Engineer: How does a nanobody grip a patch where acidic side chains, costly to strip of water, lie among aromatic rings and exposed backbone? The target is the divalent-cation tolerance protein CutA from Pseudomonadota.

Target sequence: MSHSDSDIIIVFTTVDSVRDARSIARMLVEEGLAACVQIDQVRSVFEWDDVVDENLEFKMSIKTVSENFSVIEEKILEVHPYELPEIISIPVVHSYGPFADWVEQKCLNDDYSDNE

Starting nanobody: QVQLVESGGGLVQPGGSLRLSCAASGFSVSDTSFKWLGWFRQAPGQGLEAVAAILPYSGRTYYADSVKGRFTISRDNSKNTLYLQMNSLRAEDTAVYYCAADRRKPYPGDPALVYWGQGTLVTVSS

The two are predicted to dock like this:
Amino acid sequence: MSHSDSDIIIVFTTVDSVRDARSIARMLVEEGLAACVQIDQVRSVFEWDDVVDENLEFKMSIKTVSENFSVIEEKILEVHPYELPEIISIPVVHSYGPFADWVEQKCLNDDYSDNE
Amino acid sequence: QVQLVESGGGLVQPGGSLRLSCAASGFSVSDTSFKWLGWFRQAPGQGLEAVAAILPYSGRTYYADSVKGRFTISRDNSKNTLYLQMNSLRAEDTAVYYCAADRRKPYPGDPALVYWGQGTLVTVSS
């Protein structure tokens, strides 16, 4: 996987309330760290303390650029309700050009955009 | 095991100052397993109002609009204590003030783990 300023990624994180999902989503978009955040209700199945359990959660799909991952991770960790939050990303290998341009335009970082 | 004990309340004239303290035990005020530490207040006949918070992970602080510029939240890690400095006090600041701490959930779906102190009364009156 190549690293570049224009590489589009989807970052995933999951919370157990829609209020927290919406709050995190608004923060990321308002700060220019993500172009769009989609929120889905999901059923999670996982093992914890030797018990397989099932929970309803809200999965967040964050459309952003690879260069924003570390800042997004820090911002999520600041406010995330879990001790061990899921924060992972996948690369977007193909995209509709105008949509990719839009994502890149919306993800200007204040600390770096003044010099670029 | 988590305990929060407020102190420093009392009677004060309008325009005066008070500093509230919240002694924490069972956790460190710098413990990032807590999402926020904060102060709430409840005036007679009113609901609970969030006053100020500090986020242990970043040190970022938040204030209600009604107290911005007059109140300052802080913590002293060596004394394991959270503070609320209240300046330019007004009659409408009269309330019972509570210290609270929001512990992050070990598991998804766990109930909220907000720990509360017993409260300290602040009366602002001439």

Analyst: All structures and binding effects here come from computational prediction, not laboratory measurement. Residues are numbered sequentially along each chain, not by an antibody scheme.

Engineer: In the binder's CDR3 loop, Arg104 hydrogen-bonds to the backbone of target Leu77 and His80 and rests against Tyr82 and Glu83. Predict the consequence of R104Y for target engagement.

Analyst: Probably much weaker engagement. The variant has no reliable bound arrangement. Tyrosine presumably cannot reproduce the hydrogen bonds that arginine's guanidinium group donates to backbone carbonyls.

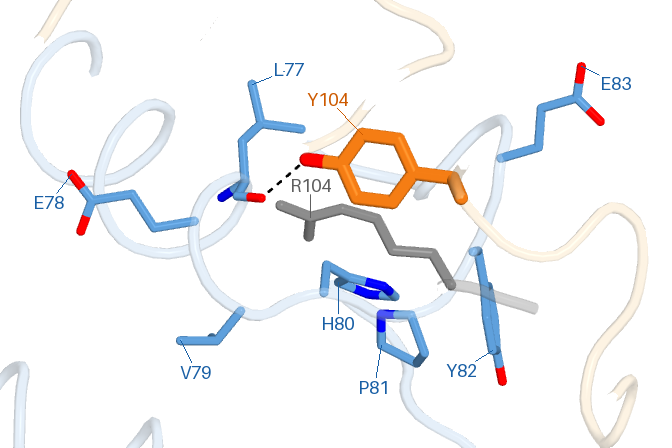
R104Y beside target Leu77 through Glu83, with the old side chain gray, the new one orange and target residues blue. Each close-up shows one of several predicted models, with close polar atoms joined by dashes; the description keeps to bonds found in a majority of the models.

Engineer: Binder Ser58, in CDR2, touches target Glu78 and hydrogen-bonds to it. If we make S58A, do we lose affinity?

Analyst: No, predicted affinity is kept. Ala58 loses the hydrogen bond but still touches the glutamate, and binder Arg60 now leans on it too. The hydroxyl seems dispensable, but only improvements enter the parent sequence, our best design so far, so serine stays.

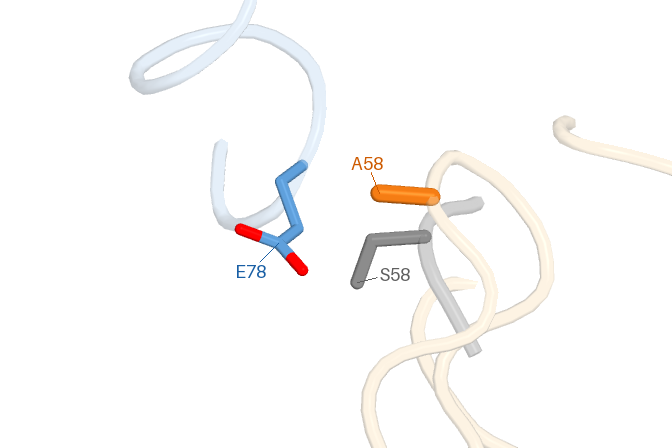
S58A beside target Glu78.

Engineer: Binder Arg60, also in CDR2, forms a salt bridge with target Glu78 but sits near the target's positive Lys75. Briefly: R60H and binding?

Analyst: Essentially no predicted effect. His60 hydrogen-bonds to the glutamate instead. Losing an attraction and a repulsion together may roughly cancel out.

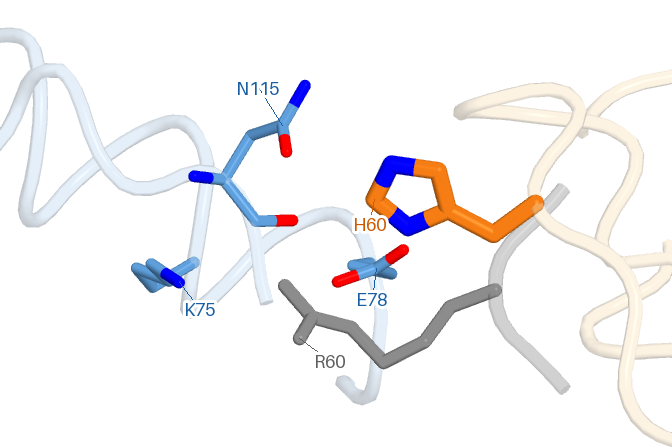
R60H with target Lys75, Glu78 and Asn115.

Engineer: R104W replaces the binder arginine that bonds to the backbone of target Leu77 and His80. Is this variant worse at binding than the parent sequence?

Analyst: Yes, it is predicted to be far worse, and it cannot be placed on the target with confidence. The indole can donate a hydrogen bond, but it is rigid and uncharged, and probably cannot reach the same backbone groups.

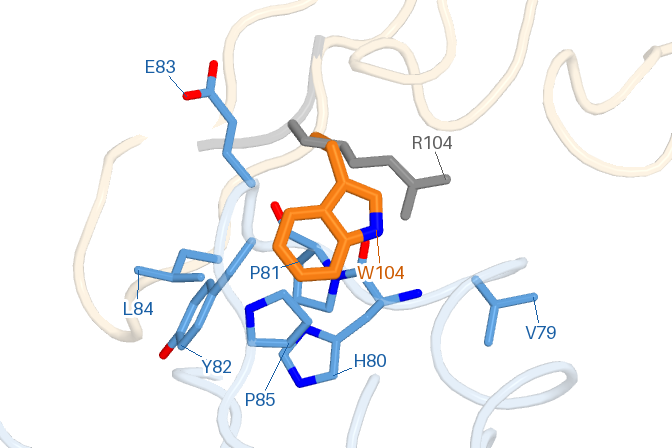
R104W overlaid on the parent's pose, with target Val79 through Pro85.

Engineer: Binder Tyr107, in CDR3, lies against target Trp48 and hydrogen-bonds to it. What do you predict for engagement after Y107R?

Analyst: Probably stronger engagement, so Y107R joins the parent sequence. Arg107 still lies against the tryptophan and adds a salt bridge to target Asp53. Binder Pro108 also gains packing and a backbone hydrogen bond with target Asn55. Arginine plausibly suits this spot because it can cover an aromatic face while offering charge to an acidic neighbor.

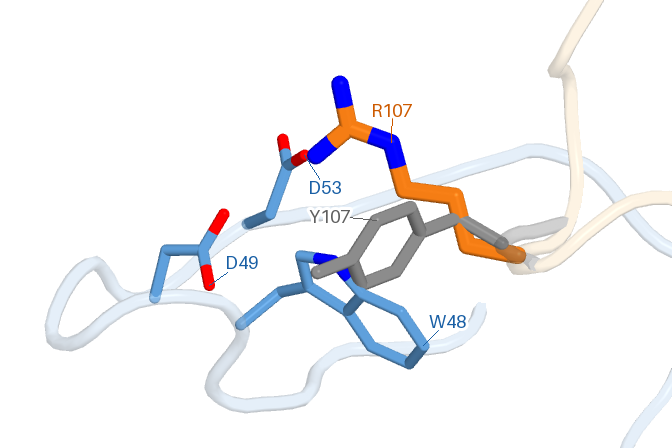
Y107R with target Trp48, Asp49 and Asp53.

Engineer: Consider R104V, K105Y and P108L together in CDR3. Arg104 holds the target backbone. Lys105 pairs with target Asp16 and bonds backbone to backbone with target Pro81 and Glu83. Pro108 nestles among target Phe46, Asn55, Glu57 and Tyr82. Do we lose affinity?

Analyst: Yes, predicted affinity falls sharply, and no dependable complex emerges. Losing Arg104 could be enough, given the earlier variants, but the substitutions cannot be judged separately here.

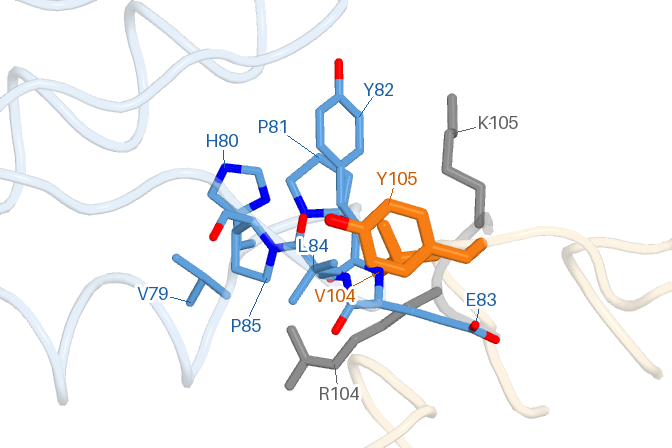
K105Y and R104V overlaid on the parent's pose, with target Val79 through Pro85.

Engineer: Besides Arg104 with its backbone bonds, the binder has Pro106 touching target Trp48 and Glu83, and Arg107 engaging target Trp48 and Asp53. Briefly: R104K, P106G and R107F together, and binding?

Analyst: They greatly impair predicted binding. Lys104 lies along target Pro81, Tyr82 and Glu83 but lacks the backbone hydrogen bonds. Gly106 only grazes target Trp48, and Phe107 meets target Phe46, Trp48 and Asp53 without a salt bridge. Binder Ser33 gains contact with target Glu83. The missing polar bonds and a floppier loop could each contribute.

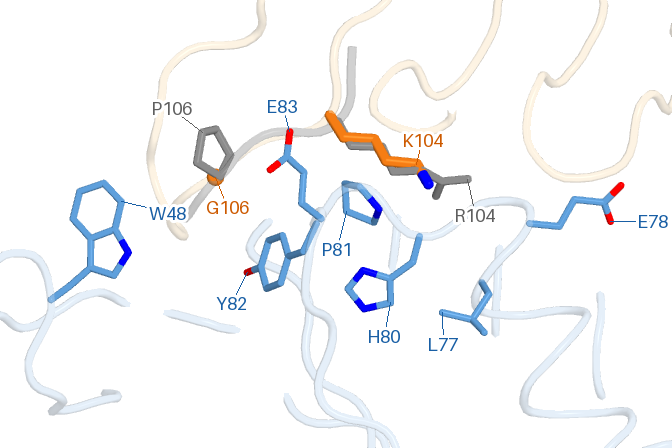
R104K and P106G with target Trp48, Leu77, His80, Tyr82 and Glu83.

Engineer: In the binder's CDR1, Ser33 just brushes target Glu83, while Lys35 touches target Val79 and hydrogen-bonds to its backbone. In CDR3, Pro106 meets target Trp48 and Glu83. Predict the consequence of combining S33T, K35L and P106L.

Analyst: Probably stronger engagement, and all three are carried forward. Thr33 packs against target Glu83, Leu35 keeps contact with target Val79 without the hydrogen bond, and Leu106 has the same partners as the proline. Binder Tyr57 also gains a hydrogen bond to target Glu74. Snugger nonpolar packing is a reasonable inference, though no single substitution can take the credit.

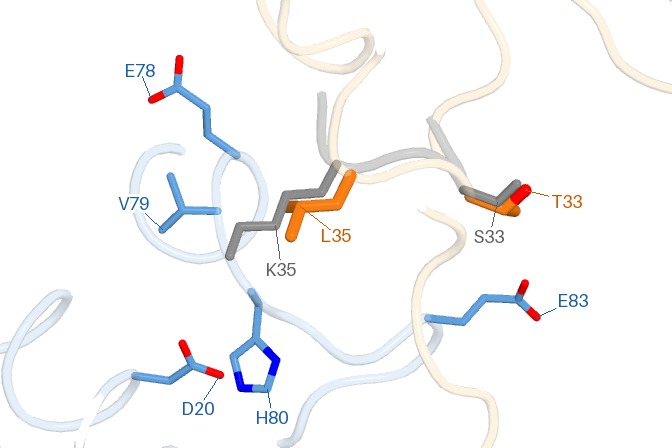
K35L and S33T with target Asp20, Glu78, Val79, His80 and Glu83.

Engineer: That Tyr57, in CDR2, now bonds to target Glu74 and also covers Leu77 and Glu78 on the same helix. If we make Y57R, do we lose affinity?

Analyst: No, affinity is expected to hold about level, so tyrosine stays. Arg57 forms a salt bridge with target Glu74 and still touches Leu77. The charge pair may compensate for the lost ring packing.

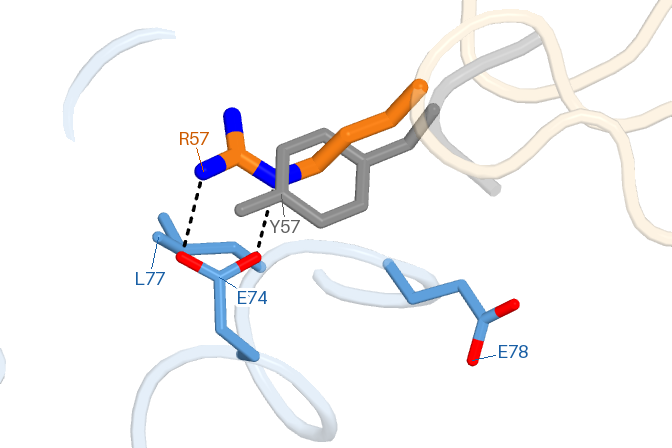
Y57R with target Glu74, Leu77 and Glu78.

Engineer: In the current parent sequence, binder Arg107 rests on target Trp48, though its salt bridge no longer shows. Briefly: R107T and binding?

Analyst: It severely impairs modelled binding, leaving no trustworthy placement. Tyrosine and arginine both offer the tryptophan a long side chain with a flat end, and short, branched threonine probably cannot cover it.

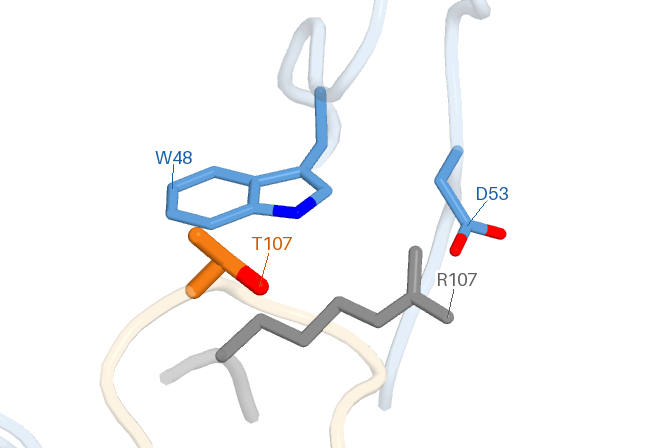
R107T overlaid on the parent's pose, with target Trp48 and Asp53.

Engineer: Binder Leu55, in CDR2, sits against target Glu78. Is the L55I variant worse at binding than the parent sequence?

Analyst: No, it is predicted to be about equivalent, and leucine stays. Ile55 touches the same glutamate, although binder Tyr57 loses its hydrogen bond to target Glu74. Either isomer seems to supply enough nonpolar surface.

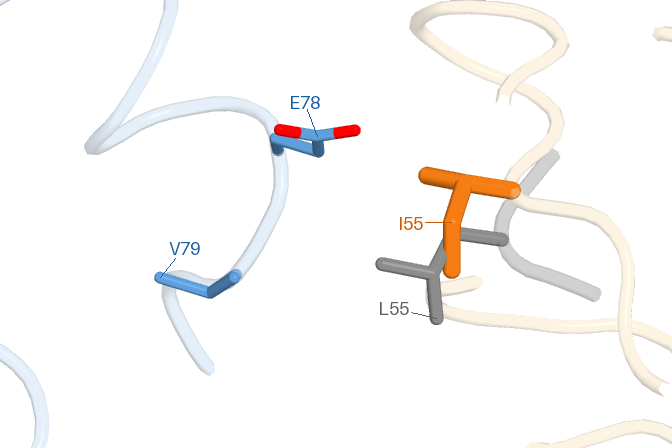
L55I with target Glu78 and Val79.

Engineer: Binder Arg60 still pairs with target Glu78, close to target Lys75. What consequence do you predict for R60S?

Analyst: Probably no real change in engagement, so the parent sequence stands. Ser60 hydrogen-bonds to the glutamate, as histidine does. A neutral polar group apparently serves as well as a charge here, perhaps because the nearby lysine offsets the salt bridge.

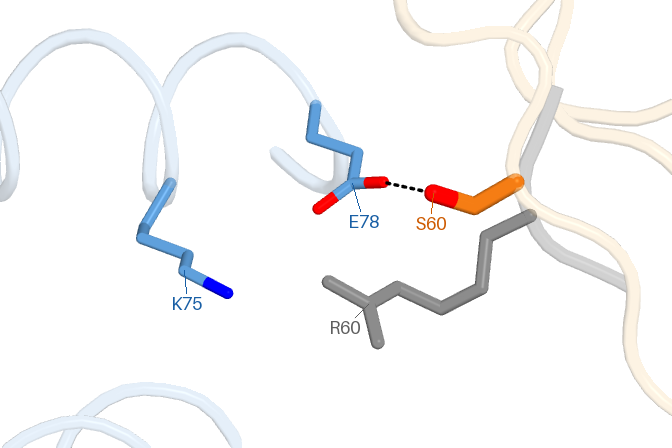
R60S with target Lys75 and Glu78.

Engineer: Binder Trp36, in CDR1, has no consistent target contact. Tyr57 lies on the target helix and bonds to its Glu74, and Pro108 fits against target Phe46, Asn55, Glu57 and Tyr82. If we make W36Y, Y57F and P108A, do we lose affinity?

Analyst: Yes, computed affinity falls steeply. Tyr36 likewise makes no lasting contact, and Phe57 keeps the packing without the hydrogen bond. Ala108 retains its backbone bond to target Asn55 and its contact with Glu57, but loses the target's Phe46 and Tyr82. I suspect the missing proline ring, since the L55I variant tolerates losing Tyr57's hydrogen bond. Still, nothing isolates it, and W36Y might disturb the nanobody's own structure.

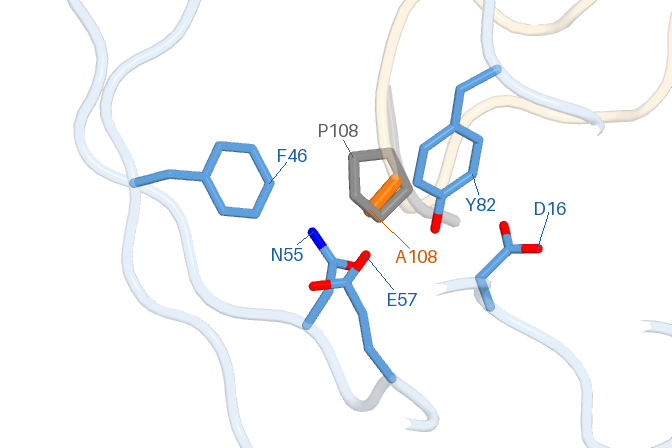
P108A with target Asp16, Phe46, Asn55, Glu57 and Tyr82.

Engineer: Binder Asp102, in CDR3, makes no persistent contact with the target. Briefly: D102Q and binding?

Analyst: It improves predicted binding and enters the parent sequence. Gln102 has no regular target partner either, so contacts do not explain the gain. Removing a negative charge near an acidic surface might help, as might a change in the loop's preferred shape.

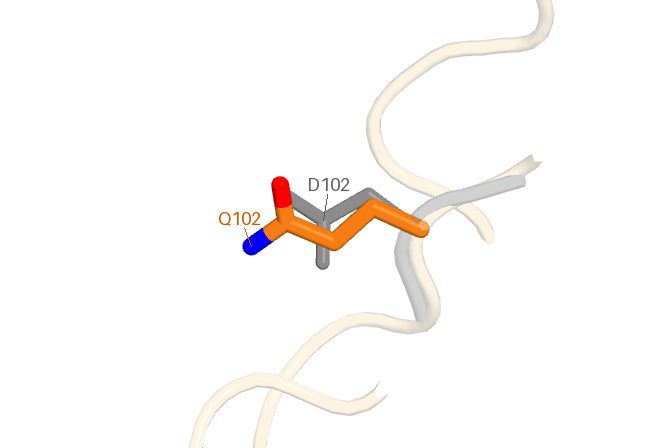
D102Q, with no target residue near enough to be drawn.

Engineer: Binder Arg104 still bonds to the backbone of target Leu77 and His80 and lies along Pro81, Tyr82 and Glu83. Is the R104E variant worse at binding than the parent sequence?

Analyst: Yes, it is predicted to be much worse, with no credible bound structure. Glutamate cannot donate those hydrogen bonds, and the surrounding acids probably repel it.

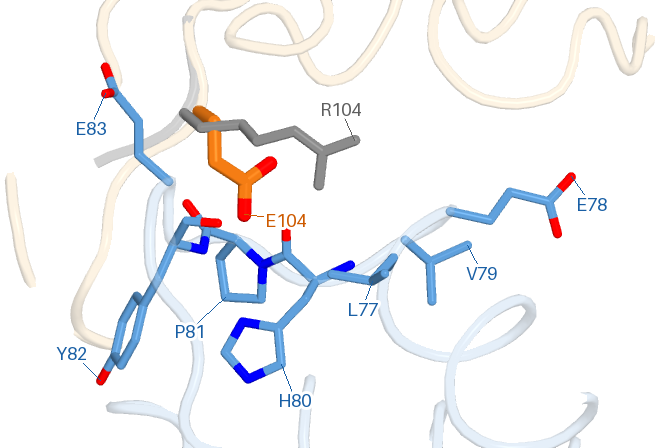
R104E overlaid on the parent's pose, with target Leu77 through Glu83.

Engineer: Which design comes out best overall?

Analyst: The one carrying S33T, K35L, D102Q, P106L and Y107R. It is predicted to bind far better than the starting nanobody, and its interface is modelled with confidence.

Final sequence: QVQLVESGGGLVQPGGSLRLSCAASGFSVSDTTFLWLGWFRQAPGQGLEAVAAILPYSGRTYYADSVKGRFTISRDNSKNTLYLQMNSLRAEDTAVYYCAAQRRKLRPGDPALVYWGQGTLVTVSS

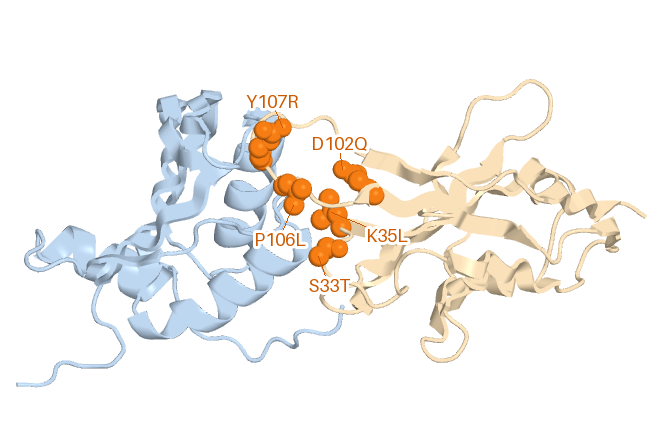
The whole final complex, with the target pale blue, the binder pale orange and side chains that differ from the start as orange spheres.

Engineer: What does this target want from a binder?

Analyst: The predictions favor an interface carried by CDR3. Keep arginine at binder position 104 to hydrogen-bond with the backbone of target Leu77 and His80. Position 107 needs a long side chain across target Trp48, with arginine preferred to tyrosine. Binder Pro108, against target Phe46 and Tyr82, and binder Lys105, paired with target Asp16, look worth keeping, though they are only changed in combinations. Threonine at binder position 33 and leucines at 35 and 106 are favored as a set, and neutral glutamine is favored over aspartate at 102.

CDR2, facing the target helix, is more permissive. It accepts leucine or isoleucine at 55, tyrosine or arginine at 57, serine or alanine at 58, and various hydrogen-bond donors at 60. The predictions argue against aromatic or acidic residues at binder position 104, a short side chain at 107 and, less certainly, trimming the packing at 106 or 108.